The target is a bacterial antibiotic biosynthesis monooxygenase, or possibly one domain of it, and the binder is a helical miniprotein of 93 residues.

Target sequence: MIYGVVSVRVKAGKLREFLELFKSNAITVRQEKGCIQYIPVVDIDVSLPIQALDKNVVTILETWESLAALRDHFATPHMAAYFKKEKDLIEGVSLKMLQEA

Starting binder sequence: NIISEKEAEEVKKEAEAKIKQIEAMIAELKEMVKNNPKGKRALAYLALRFVNASSYFEYLKKEGLIDYFLEAKSHLSDVIEDLEELKEKLENQ

The predicted pose of the binder on its target:
Amino acid sequence: MIYGVVSVRVKAGKLREFLELFKSNAITVRQEKGCIQYIPVVDIDVSLPIQALDKNVVTILETWESLAALRDHFATPHMAAYFKKEKDLIEGVSLKMLQEA
Amino acid sequence: NIISEKEAEEVKKEAEAKIKQIEAMIAELKEMVKNNPKGKRALAYLALRFVNASSYFEYLKKEGLIDYFLEAKSHLSDVIEDLEELKEKLENQ
């Protein structure tokens, strides 16, 4: 199992457009062999004193069956098309690719 | 095939050269942004686009899909252009 946590910093005023684009592409991504999870999530205030809420960040939770599945995902043409479209909606990303300890 | 094998070999070599160029540009930019969180996030996005473009090209080579080599080269060229733009922003303060 490979886990991904990708923080996408979305440009001000572009959140709805970004989520529509992401969700449309995610339908195709979830059909990829070895894709277990591929969902956008946002911060939720659960009243913990140490929470740092950010309304302009969308977090992507990914789970891939194997490293091979993740590599195949990166080689797809629908991801190339997605990246071109998201270019004007985001300021940047940060990511962690993770395995169970 | 839409393009000849000779044309595909030329495009393949150009794409391979662009990959090496991007690797060098990313290495340089990683140093330039090491104390710049916004710059780090911008570079990370372009690095993901590079991983996609280079992985797509490797898949095309493995499968012998030569008619798509021009598309792969175009994606790599787009990454180079955006890396150059990021570098200019960082140098211009």
């Amino acid at each position: 199992m490979i886990y991904g946590v990708v923080s996408v910093r979305v440009k001000a005023g572009k959140l709805r457009e970004f989520l529509e684009l992401f969700k449309s592409n995610a339908i195709t991504v979830r059909q990829e062999k070895g894709c277990i999870q591929y969902i956008p999530v946002v911060d939720i205030d659960v009243s913990l004193p140490i929470q740092a809420l950010d309304k302009n960040v969308v977090t992507i939770l990914e789970t891939w069956e194997s490293l091979a599945a993740l590599r195949d995902h990166f080689a797809t043409p629908h991801m190339a098309a997605y990246f071109k479209k998201e270019k004007d909606l985001i300021e940047g990303v940060s990511l962690k690719m993770l395995q169970e300890a | 095939n839409i393009i000849s094998e000779k044309e595909a070999e030329e495009v393949k070599k150009e794409a391979e050269a662009k990959i090496k160029q991007i690797e060098a540009m990313i290495a340089e930019l990683k140093e330039m942004v090491k104390n710049n969180p916004k710059g780090k996030r911008a570079l990370a996005y372009l690095a993901l686009r590079f991983v996609n473009a280079s992985s797509y090209f490797e898949y095309l080579k493995k499968e012998g899909l030569i008619d798509y080599f021009l598309e792969a080269k175009s994606h790599l060229s787009d990454v180079i252009e955006d890396l150059e733009e990021l570098k200019e922003k960082l140098e211009n303060q």

The site combines a helical stretch of the target, running from Phe74 through Phe83 to Lys87, with strand residues that include Arg9, Gly92 and Val93. The starting binder lays helix 2 across this surface, with further contacts from helix 3. All structures and outcomes described here are computational predictions, and binding has not been measured. Each variant is built on the best design so far and compared with it.

## Variant 1: N52D

N52D, in binder helix 2, is predicted to destabilize the complex. Binder Asn52 forms hydrogen bonds to the target backbone at Phe74, Thr76 and Ala80, whereas aspartate keeps the packing but bonds only to Ala80. The likely reason is that a carboxylate, unlike an amide, cannot donate hydrogen bonds to backbone carbonyls. Asn52 is retained.

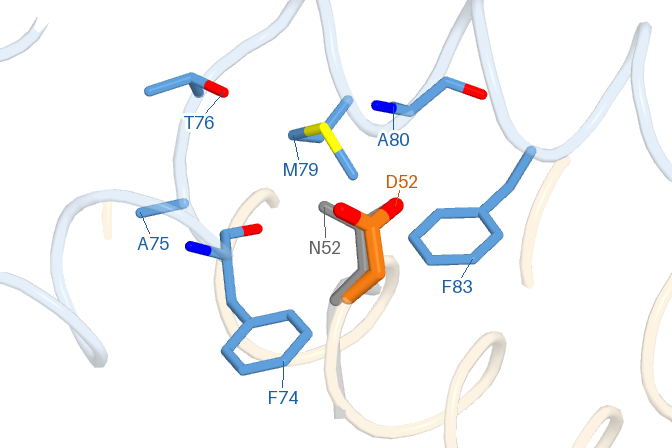
N52D near target Phe74, Thr76 and Ala80, with the old side chain in gray, the new one in orange and target residues in blue. Each close-up shows one of several predicted models, with close polar atoms joined by dashes; the description keeps to bonds found in a majority of the models.

## Variant 2: R41K and V51A

With R41K and V51A together, predicted affinity falls sharply. In the starting design, binder Arg41 rests against target Gly92 and Val93 and makes a main-chain hydrogen bond with the latter, while binder Val51 touches target Phe74. Smaller side chains may weaken both patches, but the variant cannot be placed reliably on the target and the two effects cannot be separated. Neither substitution is kept.

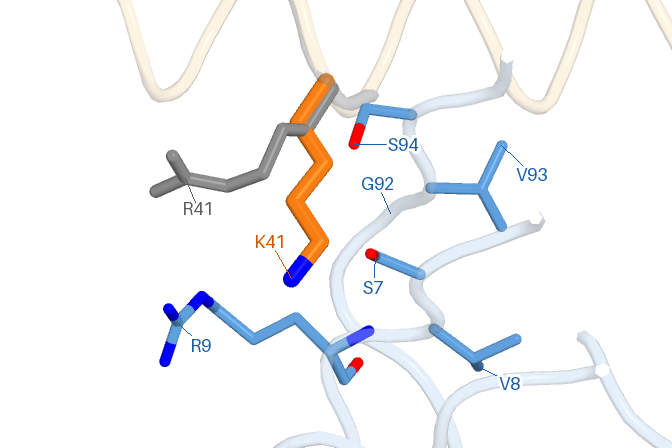
R41K, overlaid on the earlier design's pose, beside target Arg9, Gly92 and Val93.

## Variant 3: Y59R

Y59R is predicted to be beneficial. At this edge of the helix 2 interface, tyrosine only grazes target Ala75, while arginine settles against it, perhaps because its long side chain is more flexible. Binder Tyr45 also gains contact with target Phe83, and binder Tyr56 with target Pro77. This variant becomes the best design so far.

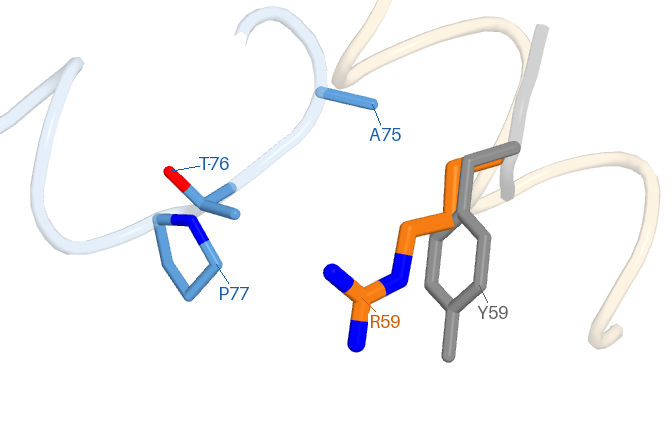
Y59R beside target Ala75, Thr76 and Pro77.

## Variant 4: R49Q and R59L

The variant combining R49Q and R59L is expected to be a much weaker binder. Binder Arg49 lies against target Phe83, close to the like charge of target Lys87, and binder Arg59 meets target Ala75. Replacing both arginines leaves no dependable binding geometry, so any relief of charge repulsion appears to be outweighed. Which loss matters more is unresolved, and both arginines stay.

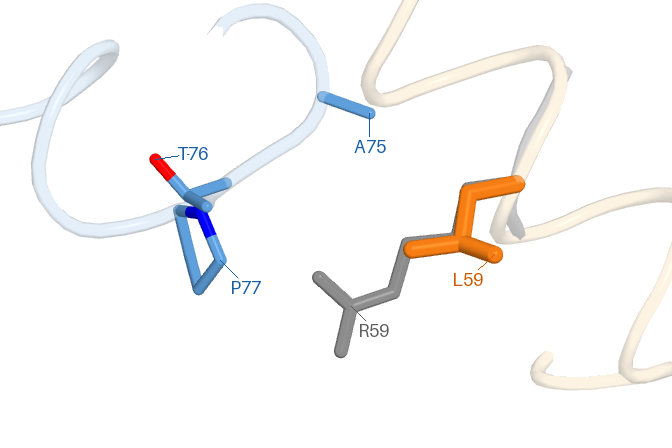
R59L, superimposed on the earlier design's pose, near target Ala75, Thr76 and Pro77.

## Variant 5: A42H and Y45M

Predicted binding is greatly reduced by A42H with Y45M. Binder Tyr45 nestles among target Phe83, Glu86, Lys87, Ile90 and Val93 and hydrogen-bonds to the backbone of Phe83 and Lys87, while binder Ala42 just brushes target Glu91 and Gly92. Methionine lacks the ring and hydroxyl, and histidine might crowd the strand, but the modelled complex is too uncertain to confirm either idea. The pair is discarded.

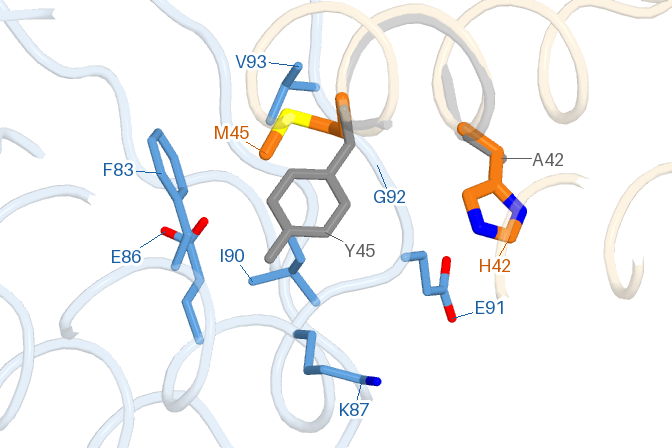
Y45M and A42H, overlaid on the earlier design's pose, with target Phe83, Lys87, Ile90, Glu91 and Val93.

## Variant 6: S55A

S55A is predicted to be neutral. In the best design so far, binder Ser55 contacts target Ala75; alanine preserves this and also touches target Phe74. The hydroxyl therefore seems dispensable, although the extra nonpolar contact brings no clear gain. Ser55 remains.

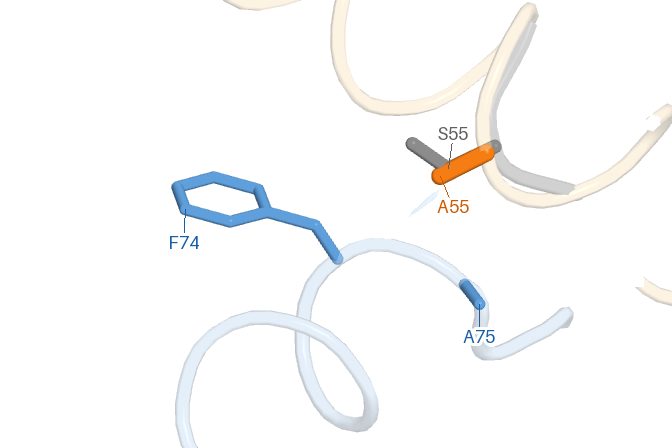
S55A next to target Phe74 and Ala75.

## Variant 7: Y56R

Y56R leaves predicted binding essentially unchanged. Binder Tyr56 leans on target Pro77, and arginine extends this contact to Ala75 and Thr76, with a hydrogen bond to the Ala75 backbone. Losses elsewhere may cancel the gain: binder Tyr45 no longer packs against target Phe83, and binder Asn52 loses its contact with target Met79 and its bond to Ala80. The substitution is not adopted.

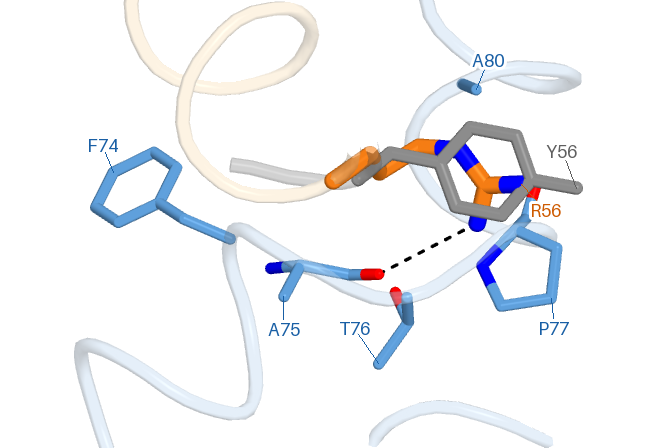
Y56R alongside target Ala75, Thr76 and Pro77.

## Variant 8: V51A and D82P

Together, V51A and D82P are predicted to be strongly deleterious. Binder Val51 gives up its contact with target Phe74, and binder Asp82 its salt bridge to target Lys87, with neither replacement engaging the target consistently. Proline may also distort helix 3. V51A again has a partner, so its own cost is unknown, and both substitutions are dropped.

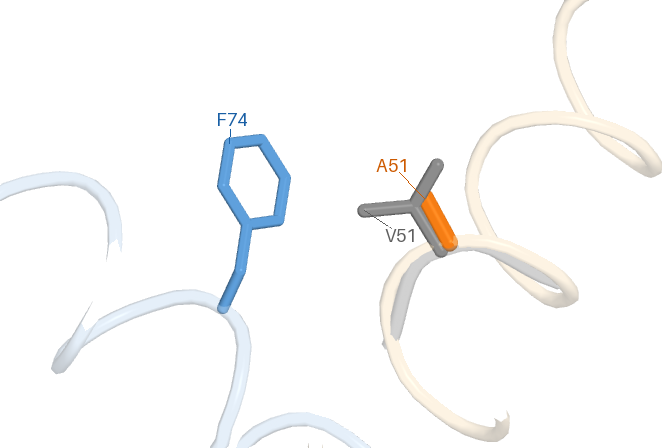
V51A opposite target Phe74.

## Variant 9: V51W and R59E

V51W paired with R59E is predicted to destabilize the complex substantially. Tryptophan reaches target Leu70 as well as Phe74, but glutamate scarcely meets target Ala75, where arginine packs. Binder Tyr45 and Asn52 lose their hydrogen bonds to the backbone of target Phe83 and Thr76, respectively. The added bulk, the charge reversal or both may unseat helix 2, and neither is carried forward.

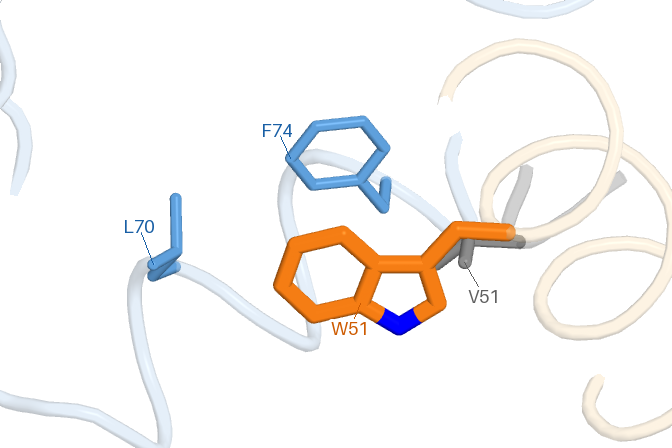
V51W with target Leu70 and Phe74.

## Variant 10: Y45E

Predicted affinity falls steeply with Y45E alone, and no credible bound arrangement emerges. Glutamate removes the aromatic ring and hydroxyl and would bring a negative charge close to target Glu86 and the nonpolar Ile90 and Val93, probably a poor match. The binder keeps Tyr45.

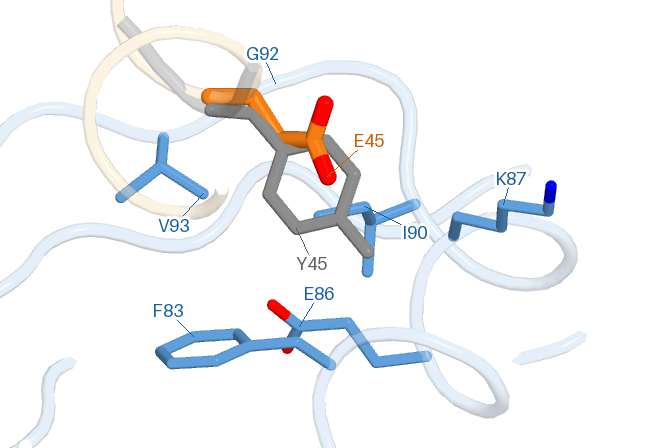
Y45E among target Phe83, Glu86, Lys87, Ile90 and Val93.

## Variant 11: Y68D

The Y68D variant is expected to be a stronger binder. Position 68 lies in binder helix 3, where neither tyrosine nor aspartate makes a persistent contact with the target. The contacts do not explain the gain, although an effect on the binder's own fold or charge is possible. Y68D joins Y59R in the best design so far.

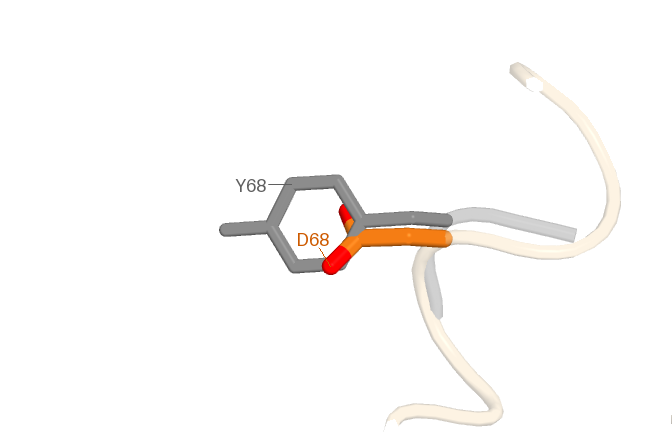
Y68D, with no target residue close enough to be drawn.

## Variant 12: Y45N and L48Q

Y45N with L48Q reduces predicted binding. Asparagine still touches target Ile90 and Val93 and hydrogen-bonds to Glu86, but lacks tyrosine's bonds to the target backbone. Binder Leu48 spans target Phe74, Phe83 and Leu95, of which glutamine retains only Phe83. These polar replacements probably cover the hydrophobic surface less well, and the pair is set aside.

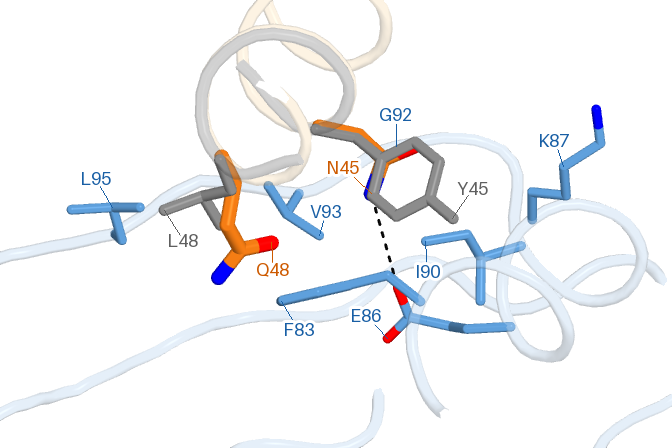
Y45N and L48Q facing target Phe83, Glu86, Ile90, Val93 and Leu95.

## Variant 13: E71D and E85K

Predicted affinity rises when E71D and E85K are introduced into binder helix 3. Neither position holds a lasting target contact before or after. Elsewhere, binder Tyr45 gains a hydrogen bond to target Glu86 and binder Arg49 gains packing against target Lys87, while binder Arg59 loses a hydrogen bond that the preceding design makes to the target Ala75 backbone. The benefit appears indirect and cannot be assigned to either substitution. Both are carried forward.

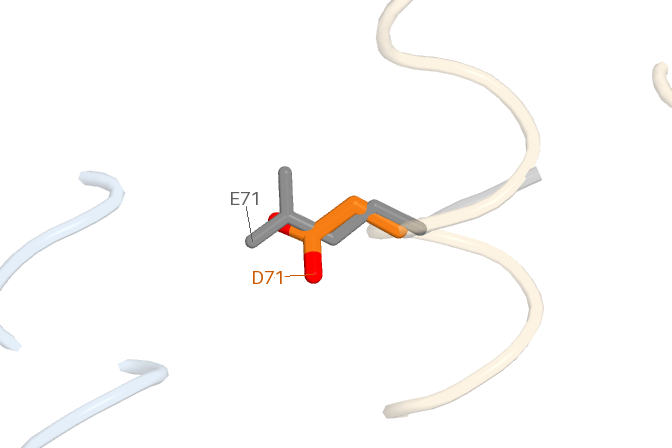
E71D, with no target residue near enough to appear.

## Variant 14: S55Y and D78F

The combination of S55Y and D78F is predicted to be deleterious. Tyrosine widens the contact at binder position 55 from target Ala75 to Arg71 and Phe74 as well. Phenylalanine, however, replaces the salt bridge between binder Asp78 and target Lys84 with simple packing. The lost charge pair may outweigh the added surface, or the tyrosine may itself fit poorly. Neither is retained.

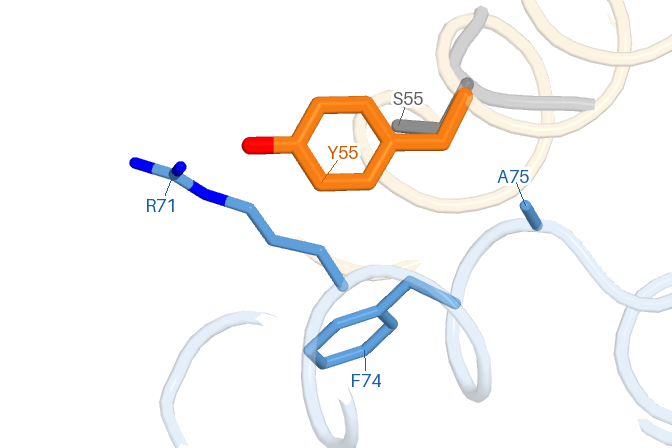
S55Y near target Arg71, Phe74 and Ala75.

## Variant 15: Y45F and S55E

A much weaker binder is expected from Y45F plus S55E, and its position on the target is uncertain. Phenylalanine lacks the hydroxyl through which binder Tyr45 can bond to target Phe83, Glu86 and Lys87. Glutamate would put a larger, charged group beside target Ala75. Either could be responsible, and the best design so far stands.

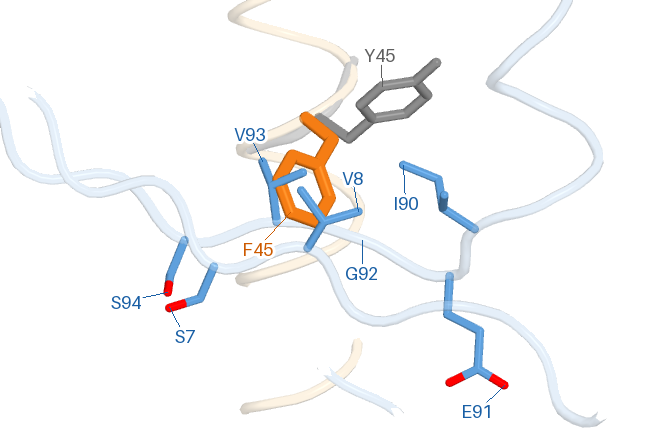
Y45F, superimposed on the earlier design's pose, near target Ile90, Gly92 and Val93.

## Variant 16: R49L

R49L is predicted to destabilize the complex severely. Leucine keeps the contact with target Phe83 but loses that with Lys87. Binder Ser55 gains contact with target Phe74, yet binder Tyr45 loses packing against target Phe83, and binder Asn52 its bonds to the target backbone at Thr76 and Ala80. Despite the nearby positive charge, arginine seems to help seat helix 2, and it is kept.

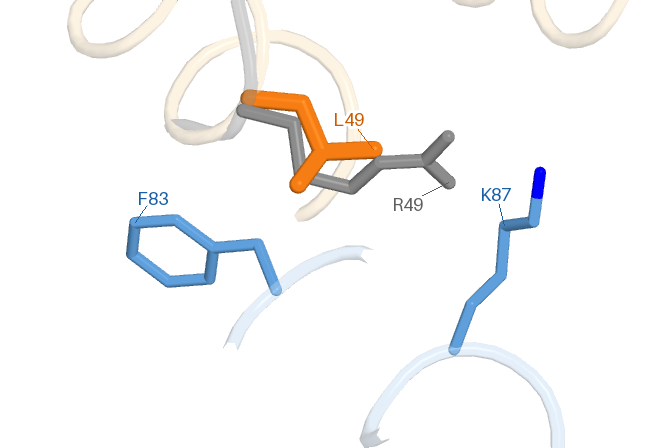
R49L beside target Phe83 and Lys87.

## Variant 17: A44P

Predicted binding is reduced with A44P. Binder Ala44 sits against target Val93, which proline only skims, and binder Arg41 trades its packing against target Val93 for contact with target Arg9. Proline has no backbone amide hydrogen and plausibly disturbs helix 2 where it meets the strand. Ala44 stays.

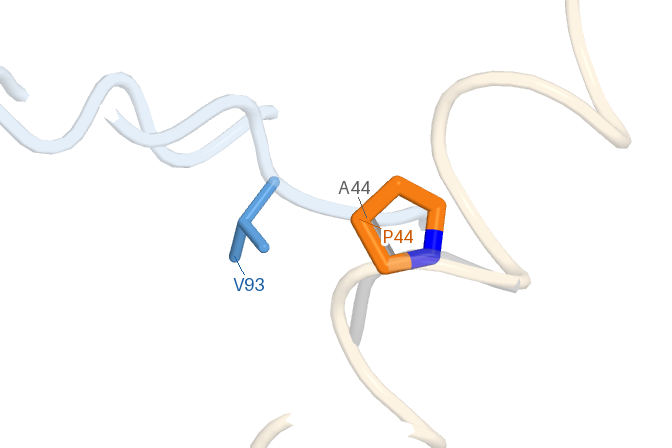
A44P next to target Val93.

## Variant 18: Y45V

Y45V is predicted to be deleterious. Valine contacts target Ile90, Gly92 and Val93 but loses tyrosine's packing and hydrogen bonds with Phe83, Glu86 and Lys87. A short hydrophobic side chain apparently does only part of the job, and the substitution is not kept.

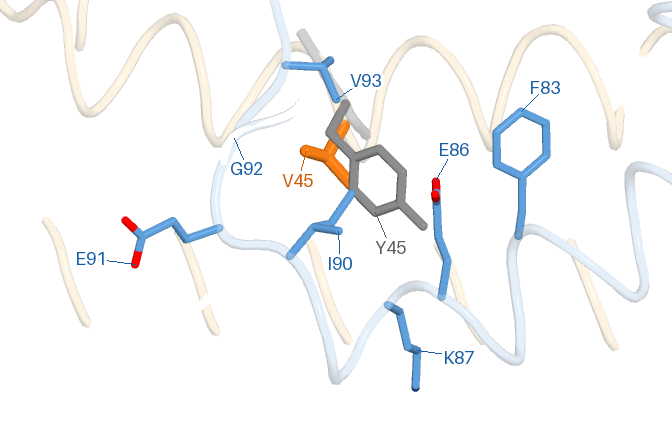
Y45V among target Phe83, Glu86, Lys87, Ile90 and Val93.

## Final design

The best design overall is variant 13, which carries Y59R, Y68D, E71D and E85K and is expected to be a much stronger binder than the starting design.

Final binder sequence: NIISEKEAEEVKKEAEAKIKQIEAMIAELKEMVKNNPKGKRALAYLALRFVNASSYFERLKKEGLIDDFLDAKSHLSDVIEDLEKLKEKLENQ

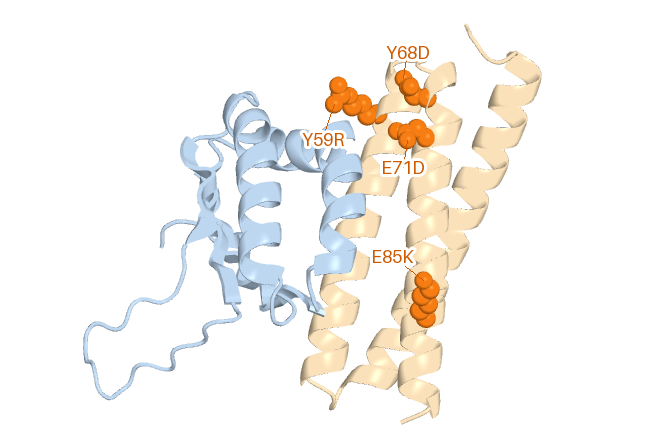
The final complex, with the target in pale blue, the binder in pale orange and side chains that differ from the start as orange spheres.

The predictions favor a binder helix that covers the target's hydrophobic surface while hydrogen-bonding to its backbone. Binder position 45 prefers tyrosine, which does both; every variant replacing it fares worse. Position 52 favors an amide over a carboxylate, position 49 arginine over leucine, and position 59 arginine over tyrosine. Serine and alanine serve about equally at 55, as do tyrosine and arginine at 56.

Evidence from paired substitutions, which is less certain, supports keeping nonpolar binder Leu48 and Val51 against target Phe74, binder Arg41 beside the strand, and acidic binder Asp78 and Asp82 opposite target Lys84 and Lys87. Helix 3 positions outside the interface can also raise predicted affinity, for reasons the contacts leave unclear. The predictions disfavor proline in the contacting helices, negative charge at binder positions 45 and 52, and changes that add bulky contacts while sacrificing backbone hydrogen bonds or salt bridges.